A binder at this site had to recognize a chemically mixed surface, where helices set small and greasy side chains among amides and charges, beside a largely polar N-terminal loop. Covering nonpolar atoms is generally favorable, but polar groups buried with them need partners to replace the water they lose. The surface belonged to the Na+-translocating membrane potential-generating system MpsC domain-containing protein from Nitrospirota, and the binder was a nanobody.

Target sequence: MSSGRTKGDMEAAMRTAVIKFEQEFMGRGPDDVKAFIVRDQVLIRLKGVLTPAERQLAKTADGIDMVKRLRQNLIAQGRDKLCEQISQITGVKATALFTDIDAQIGERVIVFALEKDLEALVR

Starting nanobody: DVQLVESGGGLVQPGGSLRLSCAASGFTSSLHEMGWFRQAPGKEREFIGSIPLLVGYTFYAVSEKGRFTISRDNSKNTLYLQMNSLRPEDTAVYYCAASEGFTLNGDFDYWGQGTLVTVSS

Folding the sequences together gives this model.
């Protein structure tokens, strides 16, 4: 029995989940979020992610490092929830989350590793 | 272990509206997803839509034309199906379903007994 869940529907649901996560855990929703299903991975690209305070801090090398460490700690607290949300959206278990932020341009990437090639399963 | 009970079915005129409810009870904390299906006489069971319970996003069947809306209440133990602009082709038994596992194709573990919706001109 087909669920009728398309790649585009899943990508839209992931965008919704990530925006809400950023608002709740980071204190600010991003300006833009795009999600891409690529084989056994999900790539999520976020733009405009810094709060005004983080933008002020990111004007120096020390401040950039502080923002990166803050963001790493905050996402660690929400990692399991976000992986579970991705798993519920895709129907495939998300086993790992990789992420980094560029504080100078205010952009973040998140990559989820999935147990199966989701692209091969979705038509 | 998990019980699903649909209600709200009945006779309705073409163009009318009807709201179905699905009450979930038992060990509902293990549920991953809930959804609605229907089965017209002599046809295969048809997916309508579903909600992953940790995500505020509703998936609808590709064929859905926007006449049906799935929602949950604050308790998260009741799923709704709002059906508008009903047509005779919508006549079917409507089933609530729930799953404890992750599944790409909506393979659901628990099913209600169904509620009949008849759309008659």
């Amino acid at each position: 029995m087909s669920s009728g869940r398309t790649k585009g529907d899943m990508e839209a649901a992931m965008r919704t989940a990530v925006i809400k996560f950023e608002q709740e855990f980071m204190g600010r929703g991003p300006d833009d979020v795009k999600a891409f299903i690529v084989r056994d991975q999900v790539l999520i690209r976020l733009k405009g992610v810094l709060t005004p305070a983080e933008r002020q801090l990111a004007k120096t090398a020390d401040g950039i490092d502080m923002v990166k460490r803050l963001r790493q700690n905050l996402i660690a607290q929400g990692r399991d929830k976000l992986c579970e949300q991705i798993s519920q959206i895709t129907g495939v278990k998300a086993t790992a989350l990789f992420t980094d932020i560029d504080a100078q341009i205010g952009e973040r990437v998140i990559v989820f590793a999935l147990e199966k090639d989701l692209e091969a399963l979705v038509r | 272990d998990v019980q699903l009970v649909e209600s709200g079915g009945g006779l309705v005129q073409p163009g009318g509206s009807l709201r179905l409810s699905c009450a979930a009870s038992g060990f509902t904390s293990s549920l991953h997803e809930m959804g609605w299906f229907r089965q017209a006489p002599g046809k295969e069971r048809e997916f309508i839509g579903s909600i992953p319970l940790l995500v505020g996003y509703t998936f609808y069947a590709v064929s859905e034309k926007g006449r049906f809306t799935i929602s949950r209440d604050n308790s998260k133990n009741t799923l709704y199906l709002q059906m508008n602009s009903l047509r005779p082709e919508d006549t079917a038994v409507y089933y609530c379903a729930a799953s404890e596992g992750f599944t790409l194709n909506g393979d659901f573990d628990y099913w209600g007994q169904g509620t009949l919706v008849t759309v008659s001109s």

Every structure and binding effect described here was computed, not measured. Numbering runs sequentially along each chain and follows no antibody scheme. Each candidate was made from, and compared with, the working design, meaning the best sequence up to that point.

## Candidate 1: P52H+L104K

With P52H+L104K, computed binding went down sharply. In the starting nanobody, P52 of CDR2 rested against target Q88, and L104 of CDR3 met target L118, L121 and V122. The candidate could not be placed reliably on the target. A charge beside that hydrophobic patch and a larger ring at 52 were both plausible causes.

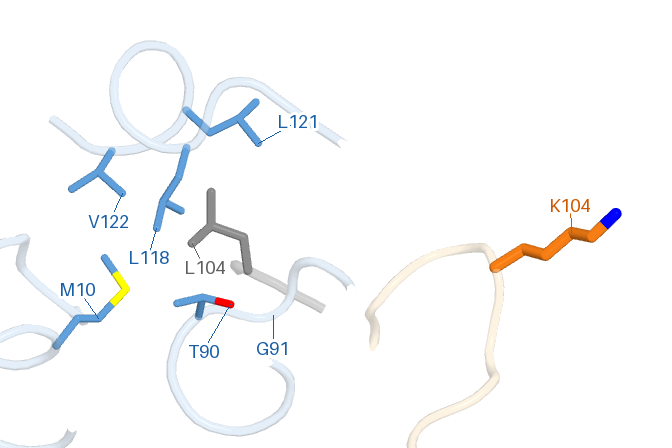
L104K is overlaid on the earlier design's pose near target L118, L121 and V122, with the old side chain gray, the new one orange and target residues blue. Each close-up shows one of several predicted models, with close polar atoms joined by dashes; the description keeps to bonds found in a majority of the models.

## Candidate 2: L53S

Computed binding went up with L53S in CDR2, and this became the working design. Leucine had hydrogen-bonded to target Q88 through its backbone, whereas serine engaged that glutamine with its side chain. A small hydroxyl probably suited the amide better than a hydrocarbon did, enough to outweigh the loss of packing between binder H32 and target Q88.

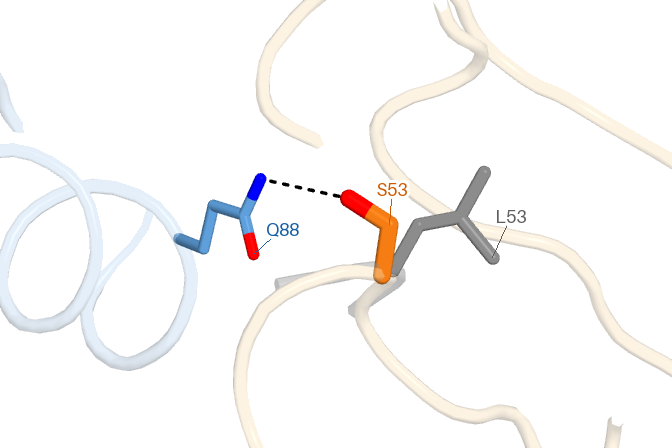
L53S is shown with target Q88.

## Candidate 3: V55Y+L104H

The pair V55Y+L104H sent computed binding far down. Binder V55, in CDR2, had fitted against target Q85 and I89, while binder L104 lay on target L121. No dependable binding mode emerged afterward. Both substitutions exchanged an aliphatic group for a more polar ring, which may have fitted poorly, but their effects could not be separated.

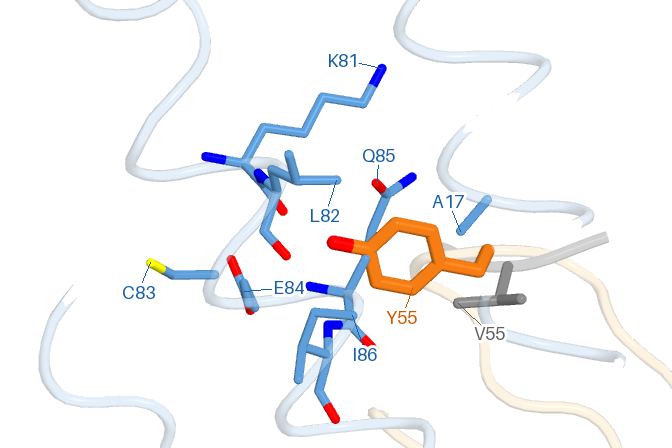
V55Y is superimposed on the earlier design's pose near target A17, E84 and Q85.

## Candidate 4: F102Y+T103V

In CDR3, F102Y+T103V raised computed binding, and both substitutions were kept. Phenylalanine had lain across target S87, Q88, G91 and K93. Tyrosine preserved that footprint and added packing and a hydrogen bond with target E84, which also gained a hydrogen bond from binder H32. Residue 103 stayed peripheral, grazing target R5 before and both R5 and G91 after. The contacts pointed to the new hydroxyl, a good donor for a carboxylate, although neither substitution was tested alone.

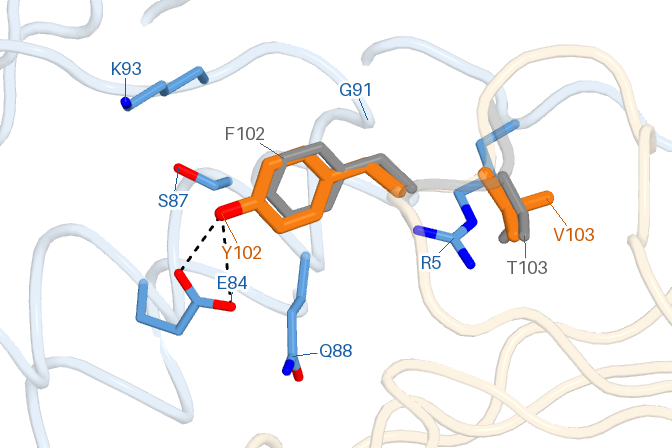
F102Y+T103V is shown with target R5, E84, S87, Q88, G91 and K93.

## Candidate 5: S99T

S99T left computed binding about level and was not adopted. Neither serine nor threonine at this CDR3 position made lasting contact with the target, so the extra methyl group apparently had little to act on. Binder F59 picked up contact with target M10, without evident benefit.

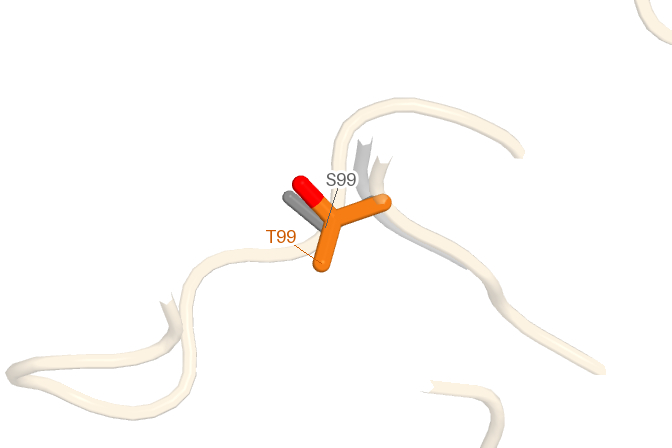
S99T is shown with no target residue near enough to draw.

## Candidate 6: G56R+Y57R

Computed binding fell steeply when CDR2 received G56R+Y57R. Binder G56 had skimmed target T16, and binder Y57 had covered target A12 and A13. The arginine at 56 found no steady partner, while that at 57 stayed against target A13 and formed a salt bridge with target D9. An exposed ion pair may have been poor compensation for a ring lying over alanine methyl groups, though losing glycine's backbone freedom could also have mattered.

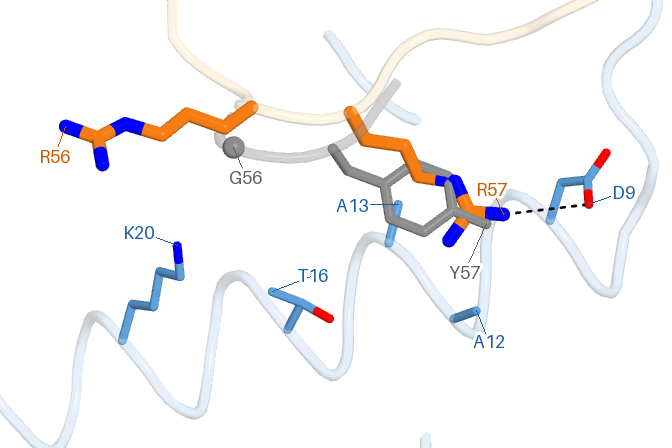
G56R+Y57R is shown beside target D9, A12, A13, T16 and K20.

## Candidate 7: E33P

E33P, in CDR1, brought a large drop in computed binding. The glutamate had formed a salt bridge with target R5, and with proline the arrangement of the complex became uncertain. Proline removed the charge and also restricted the backbone, so the cost may have been both electrostatic and structural.

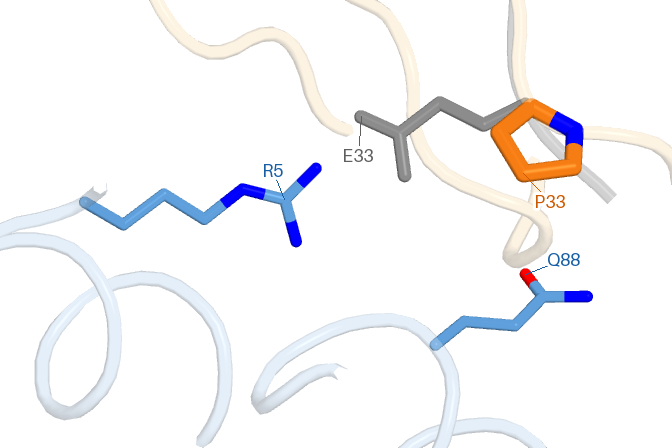
E33P is laid onto the earlier design's pose beside target R5 and Q88.

## Candidate 8: Y102E

After Y102E, computed binding went far down. The tyrosine had hydrogen-bonded to target E84 and spread over target S87, Q88, G91 and K93, whereas the glutamate candidate had no trustworthy placement. It presumably suffered from giving up a broad ring and bringing a negative charge toward the target's carboxylate.

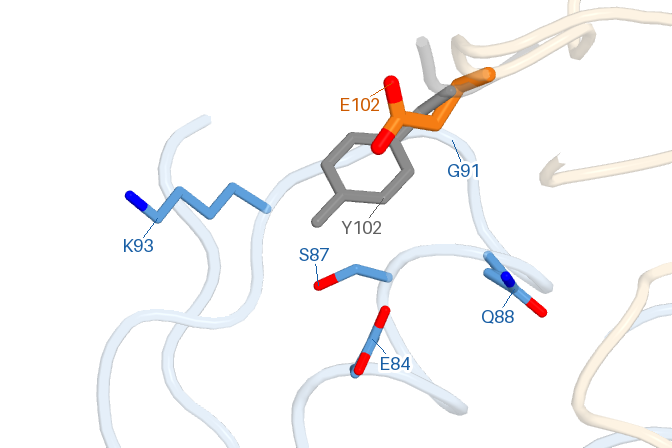
Y102E is shown with target E84, S87, Q88, G91 and K93.

## Candidate 9: P52Y

The single substitution P52Y lowered computed binding greatly. Proline had sat against target Q88, and the new complex was too uncertain for contacts to be assigned. The compact proline ring may have shaped CDR2 while occupying a space ill suited to an aromatic group.

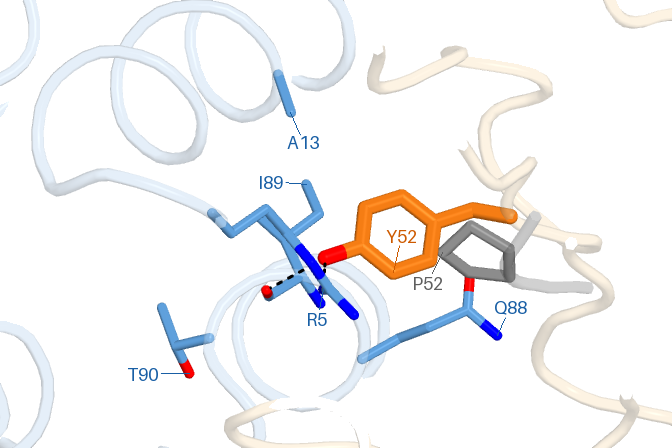
P52Y is shown among target R5, A13, Q88, I89 and T90.

## Candidate 10: L54V+V55Y

A steep fall in computed binding followed L54V+V55Y in CDR2. Binder L54 had leaned on target E84 and Q88, with backbone hydrogen bonds to target Q85 and Q88. Valine touched both glutamines but lost the bond to Q85. Tyrosine at 55 gave up the contacts with target Q85 and I89 and merely brushed target K20. Binder H32 also lost its bond to target E84, and binder Y57 its contact with target A12, suggesting that the disturbance had spread.

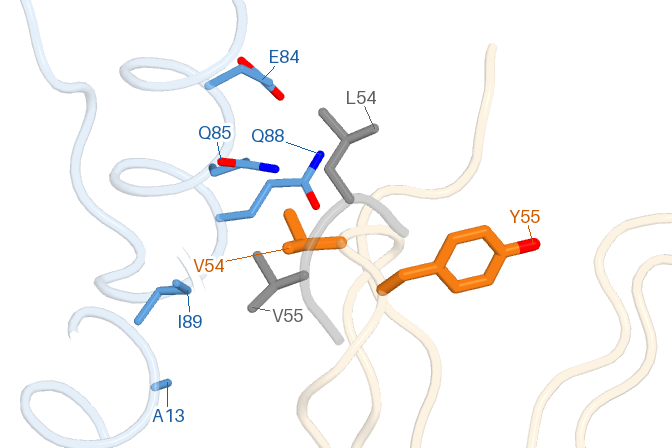
L54V+V55Y is shown with target A13, E84, Q85, Q88 and I89.

## Candidate 11: H32N+G56D

H32N+G56D moved computed binding up, and the pair entered the working design. In CDR1, histidine had hydrogen-bonded to target E84, while asparagine instead lay against target Q88 and hydrogen-bonded to it. Amides pair readily because each can both donate and accept. Aspartate at 56 kept glycine's glancing contact with target T16 and also approached target K20, where charge attraction might have helped, although no salt bridge appeared. Either substitution could have supplied the gain.

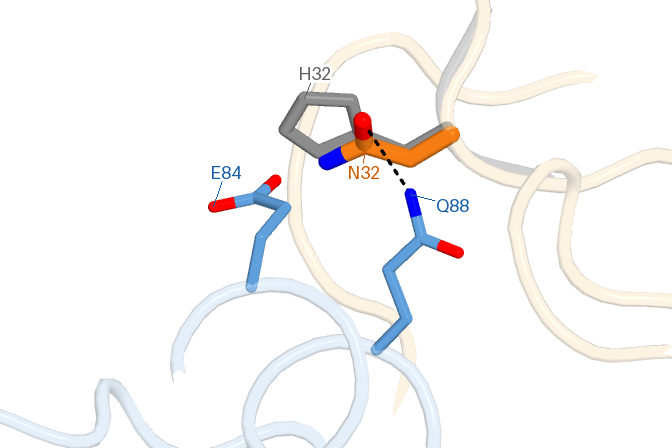
H32N is shown with target E84 and Q88.

## Candidate 12: P52F+Y102H

Computed binding dropped heavily with P52F+Y102H. Phenylalanine reached beyond proline's partner, target Q88, to target R5 and I89. Histidine retained the hydrogen bond to target E84 but no longer packed against it or target K93. The backbone of binder V103 gained a bond to target R5, yet binder S53 lost its backbone bond to target Q88, and framework F59 left target I89. The larger ring at 52 may have made contacts at its neighbors' expense, with the smaller ring at 102 possibly adding to the loss.

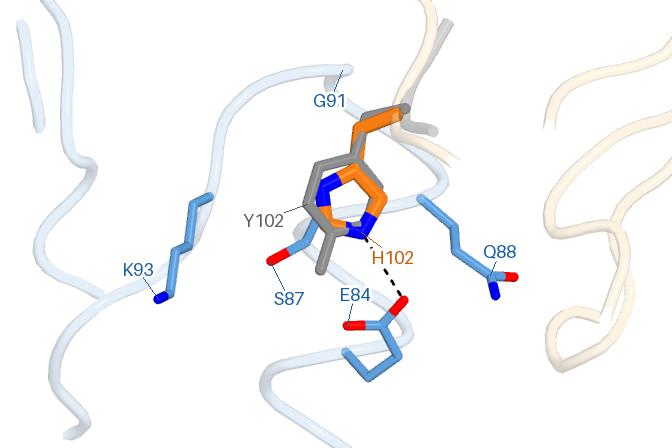
Y102H is shown against target E84, S87, Q88, G91 and K93.

## Candidate 13: E33T

With E33T, computed binding went down. The salt bridge to target R5 gave way to a marginal contact, threonine being short and uncharged. Since threonine lacks proline's backbone constraints, this result suggested that the ion pair itself contributed.

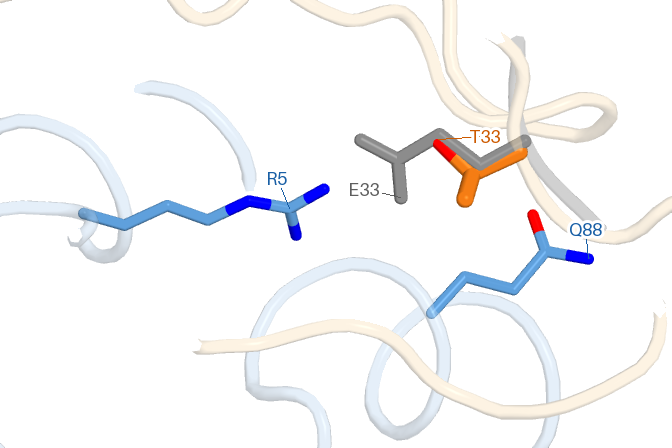
E33T is shown near target R5 and Q88.

## Candidate 14: L54Y+L104H

L54Y+L104H drove computed binding far down. Tyrosine kept leucine's backbone bond to target Q85, hydrogen-bonded to target R5 and the Q88 backbone, and lay against target Q88 and I89. Histidine at 104 lost target L121 and only grazed target G91. The nanobody shifted, bringing its V55 to target A17 and its Y57 to target D9, while target Q88 lost packing from binder N32 and P52 and the backbone bond from binder S53. The new interactions apparently could not repay those losses.

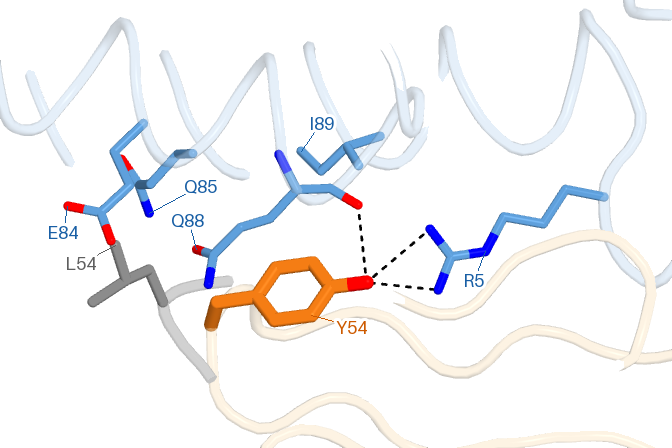
L54Y is shown with target R5, E84, Q85, Q88 and I89.

## Candidate 15: N32K+Y102R

Computed binding declined with N32K+Y102R. Both new side chains formed salt bridges with target E84, but both abandoned target Q88, which the asparagine and tyrosine had contacted. Arginine still lay along target S87, G91 and K93, and binder L54 gained contact with target Q85. Cations sharing a carboxylate seemed to be worth less than neutral groups fitted around the glutamine.

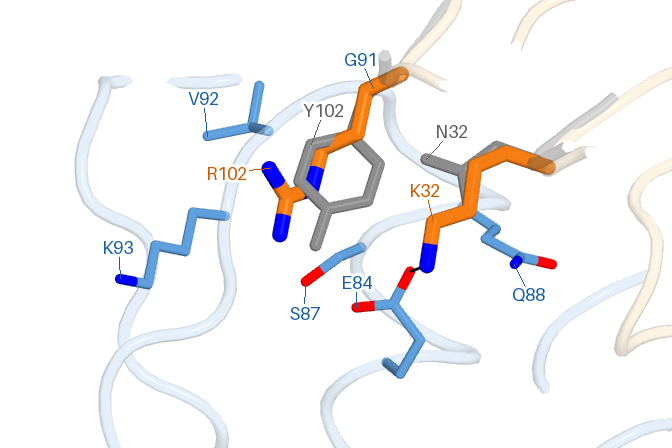
N32K+Y102R is shown with target E84, S87, Q88, G91 and K93.

## Candidate 16: G106S

G106S in CDR3 made no appreciable difference to computed binding, and glycine was retained. Serine turned a faint contact with target S3 into a hydrogen bond to its backbone. So near the target's chain end, the bond may have gained little over bonding to water.

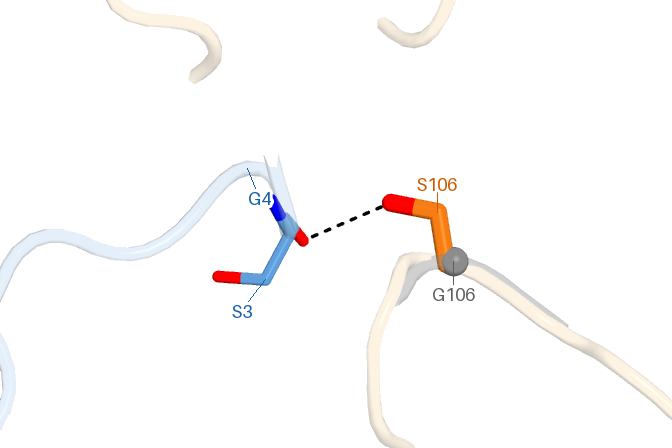
G106S is shown beside target S3 and G4.

## Candidate 17: N105D

Computed binding held roughly steady with N105D, also in CDR3, so the working design stood. Amide and carboxylate alike made only slight contact with target S3, and the added charge found no partner. A new contact between binder F37 and target M1 brought no clear advantage.

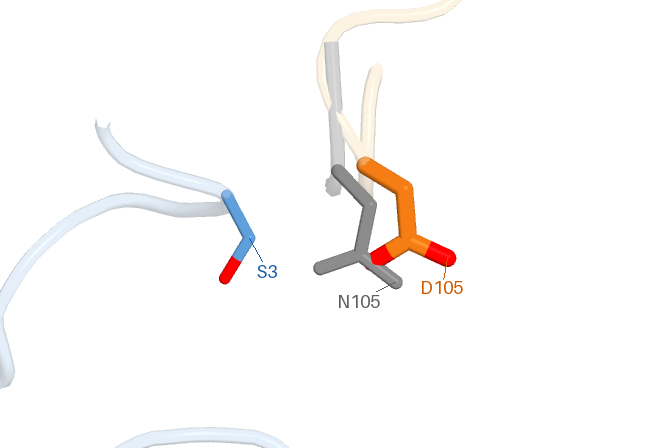
N105D is shown beside target S3.

## The resulting design and the site's preferences

Candidate 11 ranked highest, carrying H32N+L53S+G56D+F102Y+T103V relative to the start. Its computed binding was far above that of the starting nanobody, and its interface was predicted with confidence.

Final nanobody: DVQLVESGGGLVQPGGSLRLSCAASGFTSSLNEMGWFRQAPGKEREFIGSIPSLVDYTFYAVSEKGRFTISRDNSKNTLYLQMNSLRPEDTAVYYCAASEGYVLNGDFDYWGQGTLVTVSS

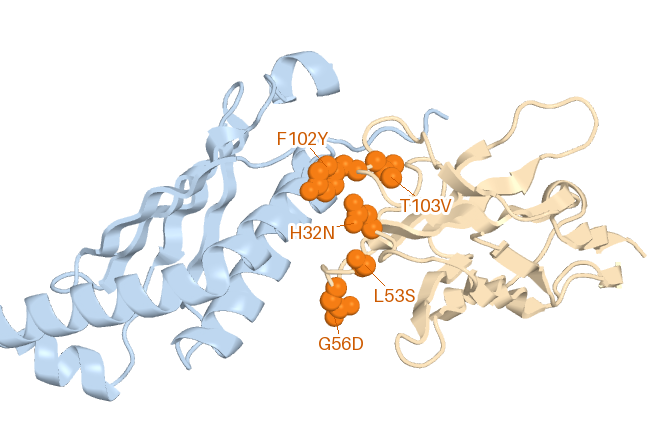
The whole final complex is shown with the target pale blue, the binder pale orange and the side chains that differ from the start as orange spheres.

The predictions favored a binder that surrounded target Q88 with closely fitted neutral groups: asparagine at 32, compact proline at 52, a small hydroxyl at 53, and leucine at 54 with its backbone hydrogen bonds intact. Tyrosine at 102 added a broad ring and a donor for target E84, and glutamate at 33 paired with target R5. Nonpolar coverage came from binder V55 and F59 on target I89, binder Y57 on target A12 and A13, and binder L104 on target L121. The preferences at 32, 54 to 57, 103 and 104 rested on paired substitutions and were less certain, and F59 was never varied.

The predictions disfavored aromatic rings at binder position 52, loss of the acid at 33 and glutamate at 102. They also went against combinations containing tyrosine at 54 or 55, lysine or histidine at 104, or cations at 32, 56, 57 or 102. Extra contacts with the first few target residues made little difference, and new salt bridges or hydrogen bonds did not raise computed binding when they displaced the existing fit against the helices.